# Fitting a Minibinder to an SCP Domain Protein

A loop histidine stands beside an exposed β-strand in the target, an SCP domain-containing protein from Halalkalibacillus sediminis. A 74-residue minibinder meets this histidine with both its first helix and its first strand, which also pairs backbone to backbone with the target's strand. All structures and outcomes here are computed predictions, not measurements.

Target sequence: MSKDFSDYVVNENYTHVGVGYEEGGEYGHYWTVYFIEHQPEENIQSFEKEVFHLVNERREEHGLEPLKYDFELANVAREKSRDMRDSEYFAHESPNYGPPHEMINQFDIPNSGSAENIAAGQRTPEEVMEGWMNSDGHRANILHEDLTHIGVGYTQGGPYRTYWTQMFVRR

Starting binder: QSPFDGIKSDDPDDVLRQVQALPGERPIMGSILRYEDPKTNEWVYLTEVYATDLDGKEEFRWTGVRREPVKRKR

In silico complex, binder last:
């Protein structure tokens, strides 16, 4: 049984601890804890994709054109979530990158306007989307007819255990 | 009485900081939209902070508007 998956216990998706190395401990218990503690890349990207799909689902329900996913903007959004986690703040202005429009510009994302929704503590894409849609200003960004592109960033860890960023631009 | 009653500020990030200083762990959200107003030649920043109490029965909602001149190079 455990031999079938011994090669997969040591894989490349882990952080600085998981680079070609496995943690010791009880195997059955570590299977579940292993994925949570090391935050597999698939789970991060899956949650980012689901948020994007939920955004466009809500936009379709309101008769709006879908937003286009911008992978470079998603890199910025993910960096914002990681920045909040690692520098232990929750704010639109980053101590490292400044306000969202400056951060977006530093990463050479073309735009004529921008928006940001941030959240911390929500556990799932459905939970964070429900929270954003129940808030007038956050919903207005998601349903804004002049914004054209979105990127989503999700990470785990830090004081809030989860950090979520939607970055929007008009292009 | 609401745990949010003492929060006062004109700065959305200061509002976020004050919400974070309240006892207990609670989910929190912030939004910002930045666009150029062609009628006034200003950048407009629309912001919101949203949080609920620990039981989810009271909500905190703060909104703000800030404007600054567009600085253009010749």
């Amino acid at each position: 049984m455990s031999k079938d998956f011994s090669d997969y216990v040591v894989n490349e998706n882990y952080t600085h601890v998981g680079v070609g190395y496995e943690e010791g401990g009880e195997y059955g218990h570590y299977w579940t804890v292993y994925f949570i503690e090391h935050q597999p890349e698939e789970n991060i990207q899956s949650f980012e994709k689901e948020v994007f799909h939920l955004v466009n689902e809500r936009r379709e329900e309101h008769g709006l054109e879908p937003l286009k996913y911008d992978f470079e903007l998603a890199n910025v959004a993910r960096e914002k979530s990681r920045d909040m986690r690692d520098s232990e703040y929750f704010a639109h202005e980053s101590p490292n990158y400044g306000p969202p429009h400056e951060m977006i510009n530093q990463f050479d994302i073309p735009n004529s306007g921008s928006a940001e929704n941030i959240a911390a503590g929500q556990r799932t894409p459905e939970e964070v989307m429900e929270g954003w849609m129940n808030s007038d200003g956050h919903r207005a960004n998601i349903l804004h007819e002049d914004l054209t592109h979105i990127g989503v960033g999700y990470t785990q860890g830090g004081p809030y255990r989860t950090y979520w960023t939607q970055m929007f631009v008009r292009r | 009485q609401s745990p949010f009653d003492g929060i006062k500020s004109d700065d959305p990030d200061d509002v976020l900081r004050q919400v974070q200083a309240l006892p207990g762990e609670r989910p929190i959200m912030g939004s910002i939209l930045r666009y150029e107003d062609p009628k006034t030649n200003e950048w407009v920043y629309l912001t919101e902070v949203y949080a609920t109490d620990l039981d989810g029965k009271e909500e905190f909602r703060w909104t703000g508007v800030r404007r600054e001149p567009v600085k253009r190079k010749r």

Each candidate is made from, and compared with, the parent sequence, the best design up to that point.

## Valine in place of Leu33

Binder Leu33, in the first strand, rests against target Ala115 and His144. The predicted verdict on valine is a large loss, and leucine stays. Valine keeps Ala115 but loses His144, suggesting that this position needs the longer reach.

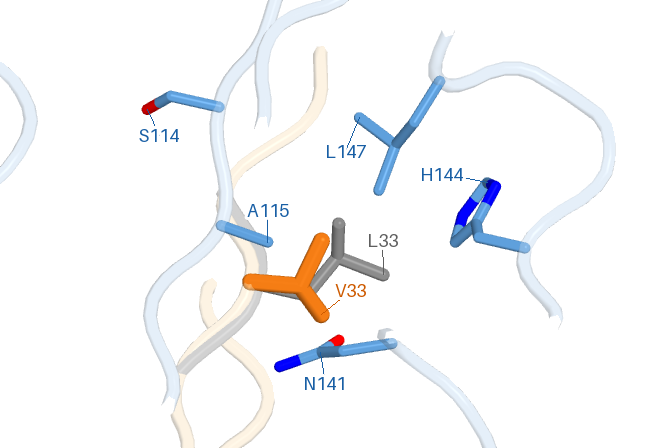
Valine (orange) in place of binder Leu33 (gray), with target residues including Ala115 and His144 in blue. Throughout, dashed lines are the polar contacts of just the one model drawn; only those that persist from model to model count as bonds in the text.

## Leucine in place of Tyr50

In the second strand, binder Tyr50 lies against target Ser135. The computed effect of leucine is strongly unfavorable, and the swap is dropped. Leucine only grazes target Ser135 and His138, and binder Pro27 loses target Gln122. The broad tyrosine ring probably covers this surface better.

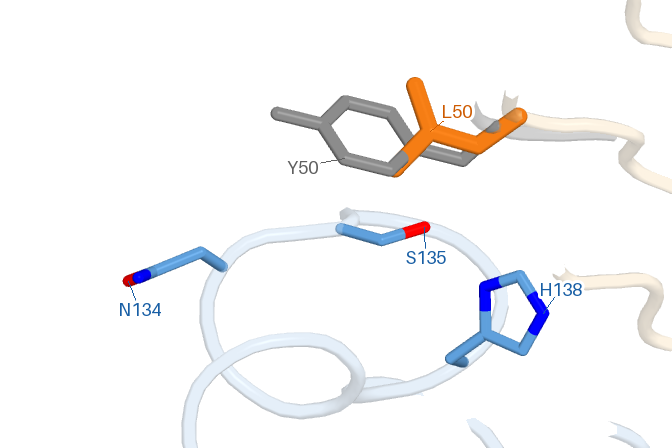
Leucine in place of binder Tyr50, with target Asn134, Ser135 and His138.

## Phenylalanine in place of Arg26, alanine in place of Gly30

Binder Arg26, in a loop, brushes target Tyr160, while first-strand Gly30 makes backbone hydrogen bonds to target Ile118 and His138. This candidate roughly matches the parent sequence in predicted binding, and neither swap is kept.

Phenylalanine remains peripheral. Alanine keeps the backbone bonds and nestles against target Phe90, His92 and Ile118, but binder Asp13 loses target Ala91 and His92. These changes may offset each other.

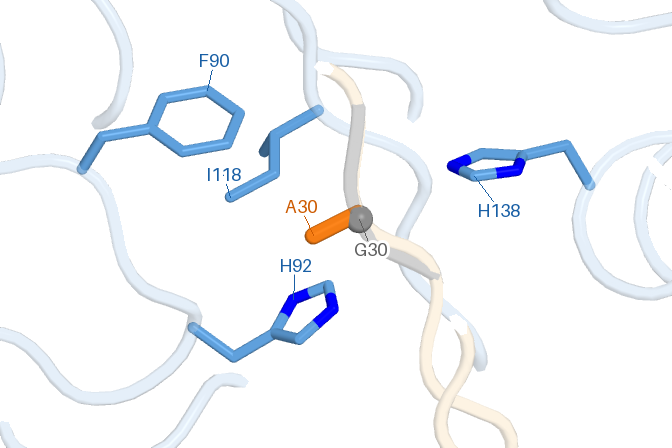
Alanine in place of binder Gly30, with target Phe90, His92, Ile118 and His138.

## Asparagine in place of Ile32, alanine in place of Tyr45

Binder Ile32, in the first strand, contacts target His92 and Glu116, and second-strand Tyr45 leans on target His101. When both swaps are introduced, predicted binding is greatly weakened, and the parent sequence stands. No reliable bound arrangement emerges. Lost nonpolar surface is a plausible cause, but neither swap can be singled out.

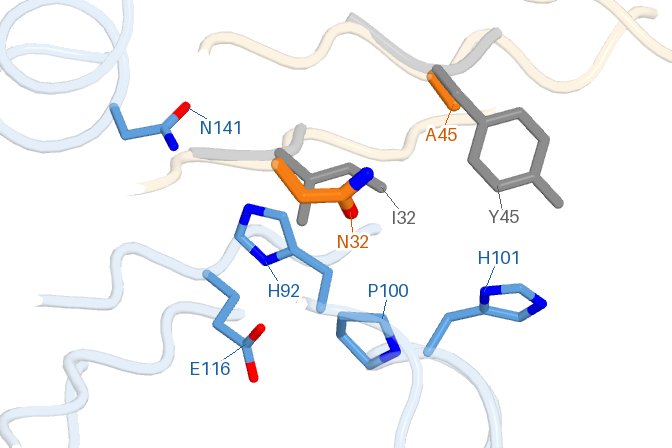
Asparagine and alanine in place of binder Ile32 and Tyr45, with target His92, His101 and Glu116.

## Leucine in place of Glu59

Binder Glu59, in the third strand, has no stable contact with the target. The predicted verdict on leucine is a gain, and this candidate becomes the parent sequence.

Leucine makes no lasting contact either, but binder Arg61 gains a salt bridge to target Asp136. That bridge also appears in the unfavorable Val33 candidate, so it does not guarantee a gain. Leucine may act indirectly, by steadying the binder's sheet.

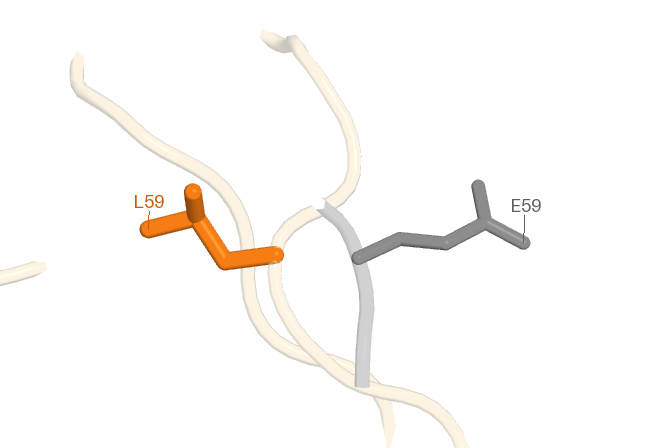
Leucine in place of binder Glu59, with no target residue near enough to draw.

## Glutamine in place of Tyr45

Binder Tyr45, the ring against target His101, now changes alone. The computed effect is strongly unfavorable, so tyrosine remains. Glutamine finds no steady partner on the target, which suggests that a flexible amide cannot replace an aromatic face beside this histidine.

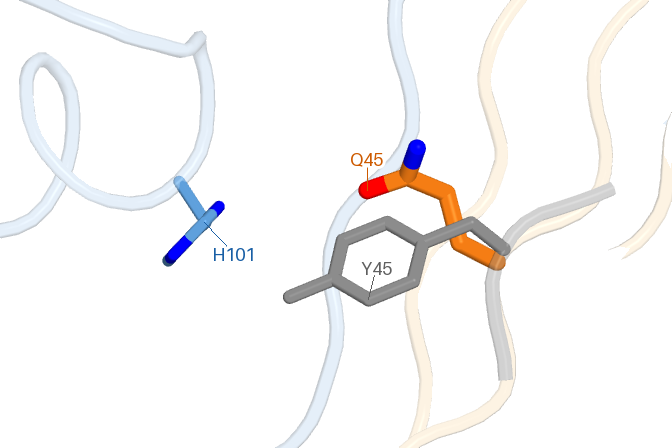
Glutamine in place of binder Tyr45, with target His101.

## Valine in place of Ile32

Binder Ile32 touches target His92 and Glu116, and its backbone bonds to Glu116 and Asn141. The valine candidate falls far short of the parent sequence in predicted binding and is set aside. All these contacts persist, so they do not explain the loss. Valine, one carbon smaller, may fill the space less snugly.

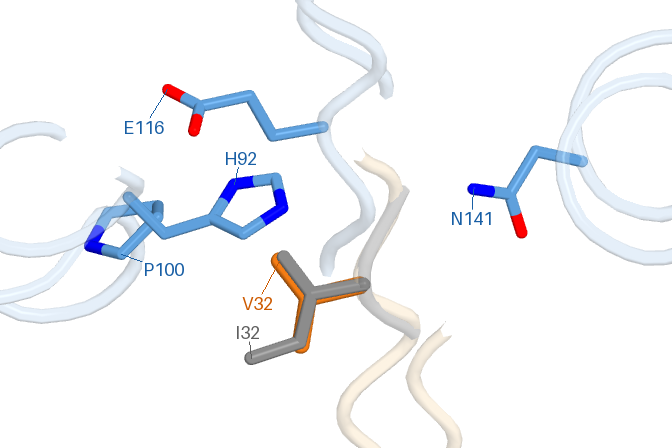
Valine in place of binder Ile32, with target His92, Pro100, Glu116 and Asn141.

## Tyrosine in place of Ile28

Binder Ile28, in the first strand, sits against target Phe90 and Tyr160 and pairs its backbone with Ala120. With tyrosine introduced, predicted binding weakens sharply, and isoleucine is retained. The binder cannot be placed with confidence, perhaps because the larger side chain crowds the target's rings.

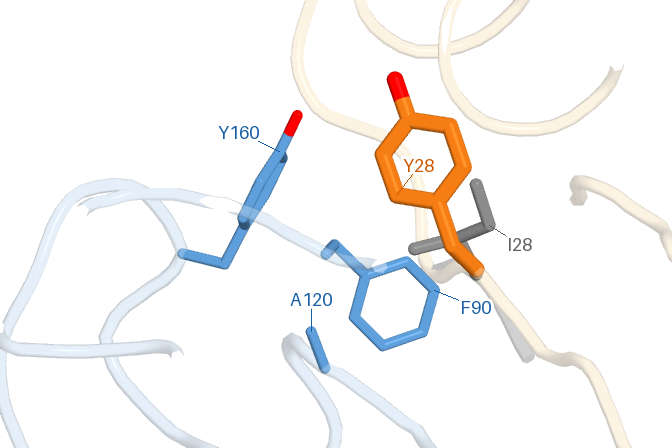
Tyrosine in place of binder Ile28, with target Phe90, Ala120 and Tyr160.

## Tyrosine in place of Asp13, isoleucine in place of Leu16

In the binder's first helix, Asp13 touches target Ala91 and His92 and hydrogen-bonds to the backbone of His92 and Glu93, despite the latter's like charge. Binder Leu16 meets target Phe90. The predicted verdict is a large loss, and both swaps are discarded.

The bound position becomes uncertain. Tyrosine may forfeit aspartate's hydrogen bonds, or β-branched isoleucine may suit the helix less well; their effects cannot be separated.

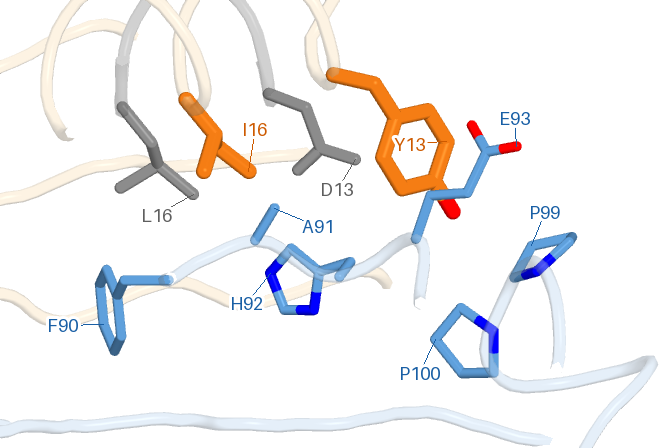
Tyrosine and isoleucine in place of binder Asp13 and Leu16, with target Phe90, Ala91, His92 and Glu93.

## Threonine in place of Ile28

Binder Ile28, against target Phe90 and Tyr160, gives way to a smaller, polar side chain. The computed effect is strongly unfavorable, leaving the parent sequence unchanged.

Threonine keeps Phe90 and the backbone bond to target Ala120 but loses Tyr160, although binder Gln20 gains contact with both rings. Together with the tyrosine result, this points to a need for a medium-sized hydrophobic residue.

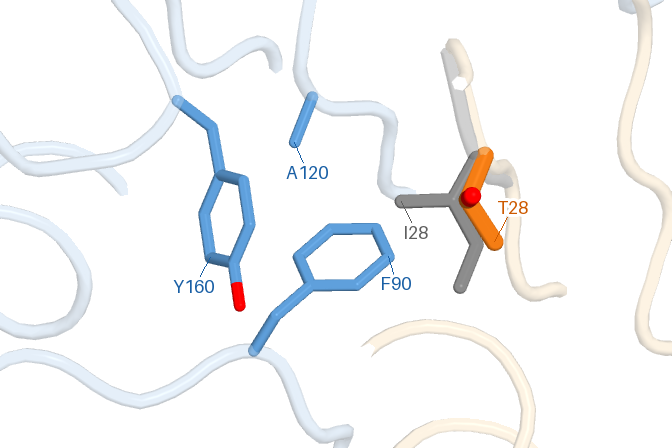
Threonine in place of binder Ile28, with target Phe90, Ala120 and Tyr160.

## Asparagine in place of Gly30, serine in place of Arg34

Binder Gly30 engages the target only through its backbone. Further along the strand, Arg34 lies against target His101 and hydrogen-bonds to it. This candidate greatly underperforms the parent sequence in predicted binding and is not kept.

Asparagine contacts target Phe90, His92 and Ile118, while binder Asp13 loses target Ala91 and His92. Serine retains the backbone bond to target Ser114 but leaves His101, which gains a hydrogen bond from binder Tyr45. Either a confined amide or the missing arginine could be responsible.

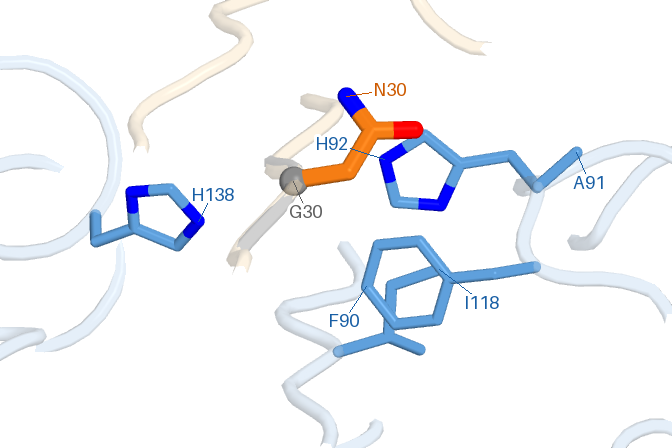
Asparagine in place of binder Gly30, with target Phe90, His92 and Ile118.

## Phenylalanine in place of Ile28, tryptophan in place of Tyr50

In the parent sequence, Ile28 meets target Phe90 and Tyr160, and Tyr50 covers target Asn134 and Ser135. When both are swapped, predicted binding is much weaker, and the pair is dropped. No dependable complex is modelled. Excess bulk is a reasonable guess, though it cannot be assigned to either position.

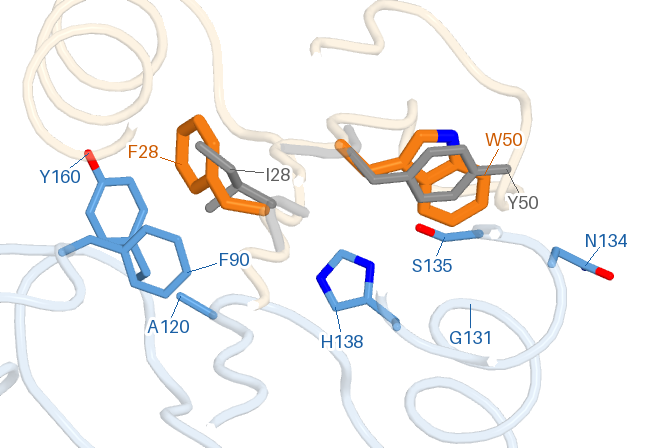
Phenylalanine and tryptophan in place of binder Ile28 and Tyr50, with target Phe90, Asn134, Ser135 and Tyr160.

## Alanine in place of Gly30, valine in place of Ala51

Binder Gly30 bonds through its backbone to target Ile118 and His138, whereas second-strand Ala51 has no regular target partner. The predicted verdict is a gain, and both swaps enter the parent sequence.

Alanine again fits against target Phe90, His92 and Ile118. Binder Leu16 gains target Ala91 and the Ile32 backbone bonds to target His92, while binder Asp13 loses both partners. Valine makes no steady contact but may stabilize its strand. Since alanine was neutral alongside Phe26 in an earlier parent sequence, it cannot take the credit alone.

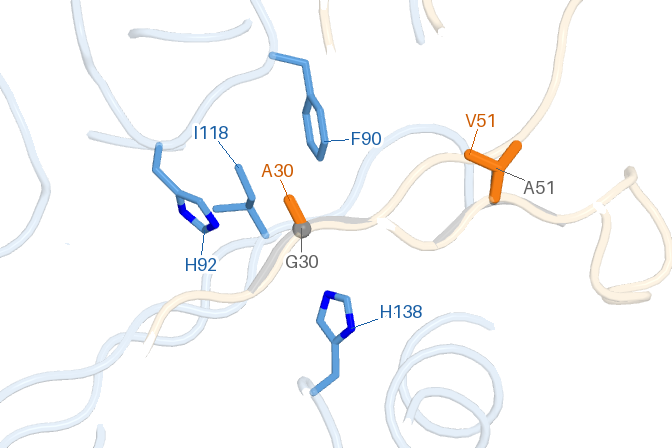
Alanine and valine in place of binder Gly30 and Ala51, with target Phe90, His92, Ile118 and His138.

## Glycine in place of Arg61

Binder Arg61, in the third strand, forms the salt bridge with target Asp136 and bonds to the backbone of Asn134. The computed effect of glycine is about neutral, and arginine stays. Both interactions vanish, while binder Glu48 gains a hydrogen bond to target His138. The bridge may contribute little, or the new bond may compensate.

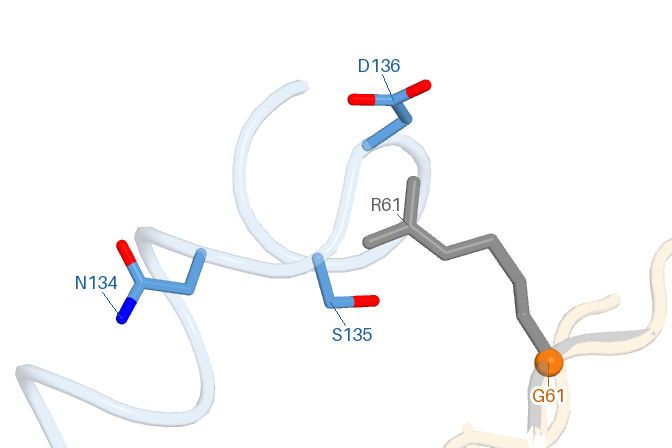
Glycine in place of binder Arg61, with target Asn134, Ser135 and Asp136.

## Tyrosine in place of Pro27

Binder Pro27 begins the first strand and touches target Gln122. The tyrosine candidate outperforms the parent sequence in predicted binding and replaces it.

Tyrosine spreads across target Gly121, Gln122 and Glu127 and hydrogen-bonds to Glu127, a wider reach that probably explains the gain. Binder Asp13 also regains target Ala91 and His92. Meanwhile, binder Ala30 leaves target Phe90, and binder Ile32 and Arg34 lose their hydrogen bonds to target His92 and His101, respectively.

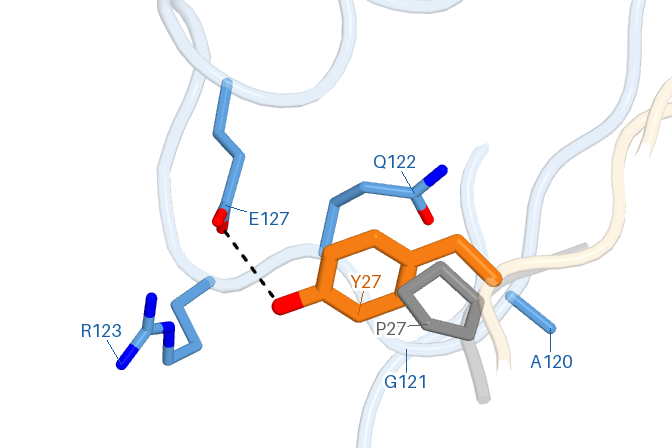
Tyrosine in place of binder Pro27, with target Gly121, Gln122 and Glu127.

## What the target asks of a binder

The best design carries Tyr27, Ala30, Val51 and Leu59, and its predicted binding is far better than that of the starting binder.

Final binder: QSPFDGIKSDDPDDVLRQVQALPGERYIMASILRYEDPKTNEWVYLTEVYVTDLDGKELFRWTGVRREPVKRKR

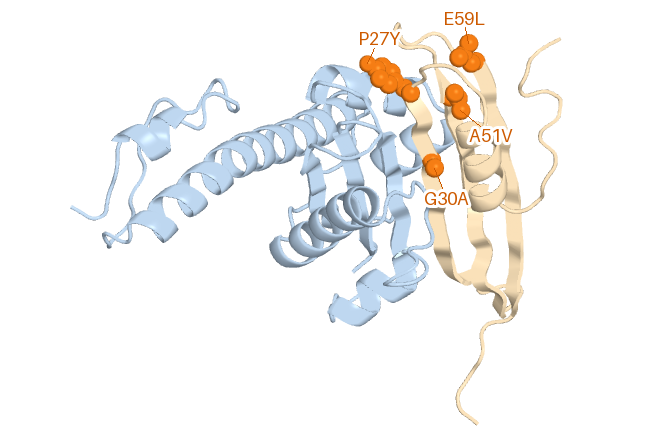
The final complex, with the target pale blue, the binder pale orange and the side chains that differ from the start as orange spheres.

The predictions favor an interface built on binder residues 27 to 34, paired with the target's strand from Ser114 to Ala120. Along it, they prefer a ring with a hydrogen-bonding tip at 27, isoleucine at 28 and 32, and leucine's reach at 33. A small residue suits 30, with alanine favored in company with Val51.

Beside this strand, the predictions favor keeping the tyrosines at 45 and 50, against target His101 and Ser135. Binder Asp13, Leu16 and Arg34 also seem worth preserving, although they were changed only in pairs. Away from direct contact, leucine is preferred to glutamate at 59, while the Arg61 salt bridge appears dispensable. The swaps to avoid, by these predictions, are those that shorten 32 or 33, remove the rings at 45 or 50, or put an aromatic or small polar residue at 28.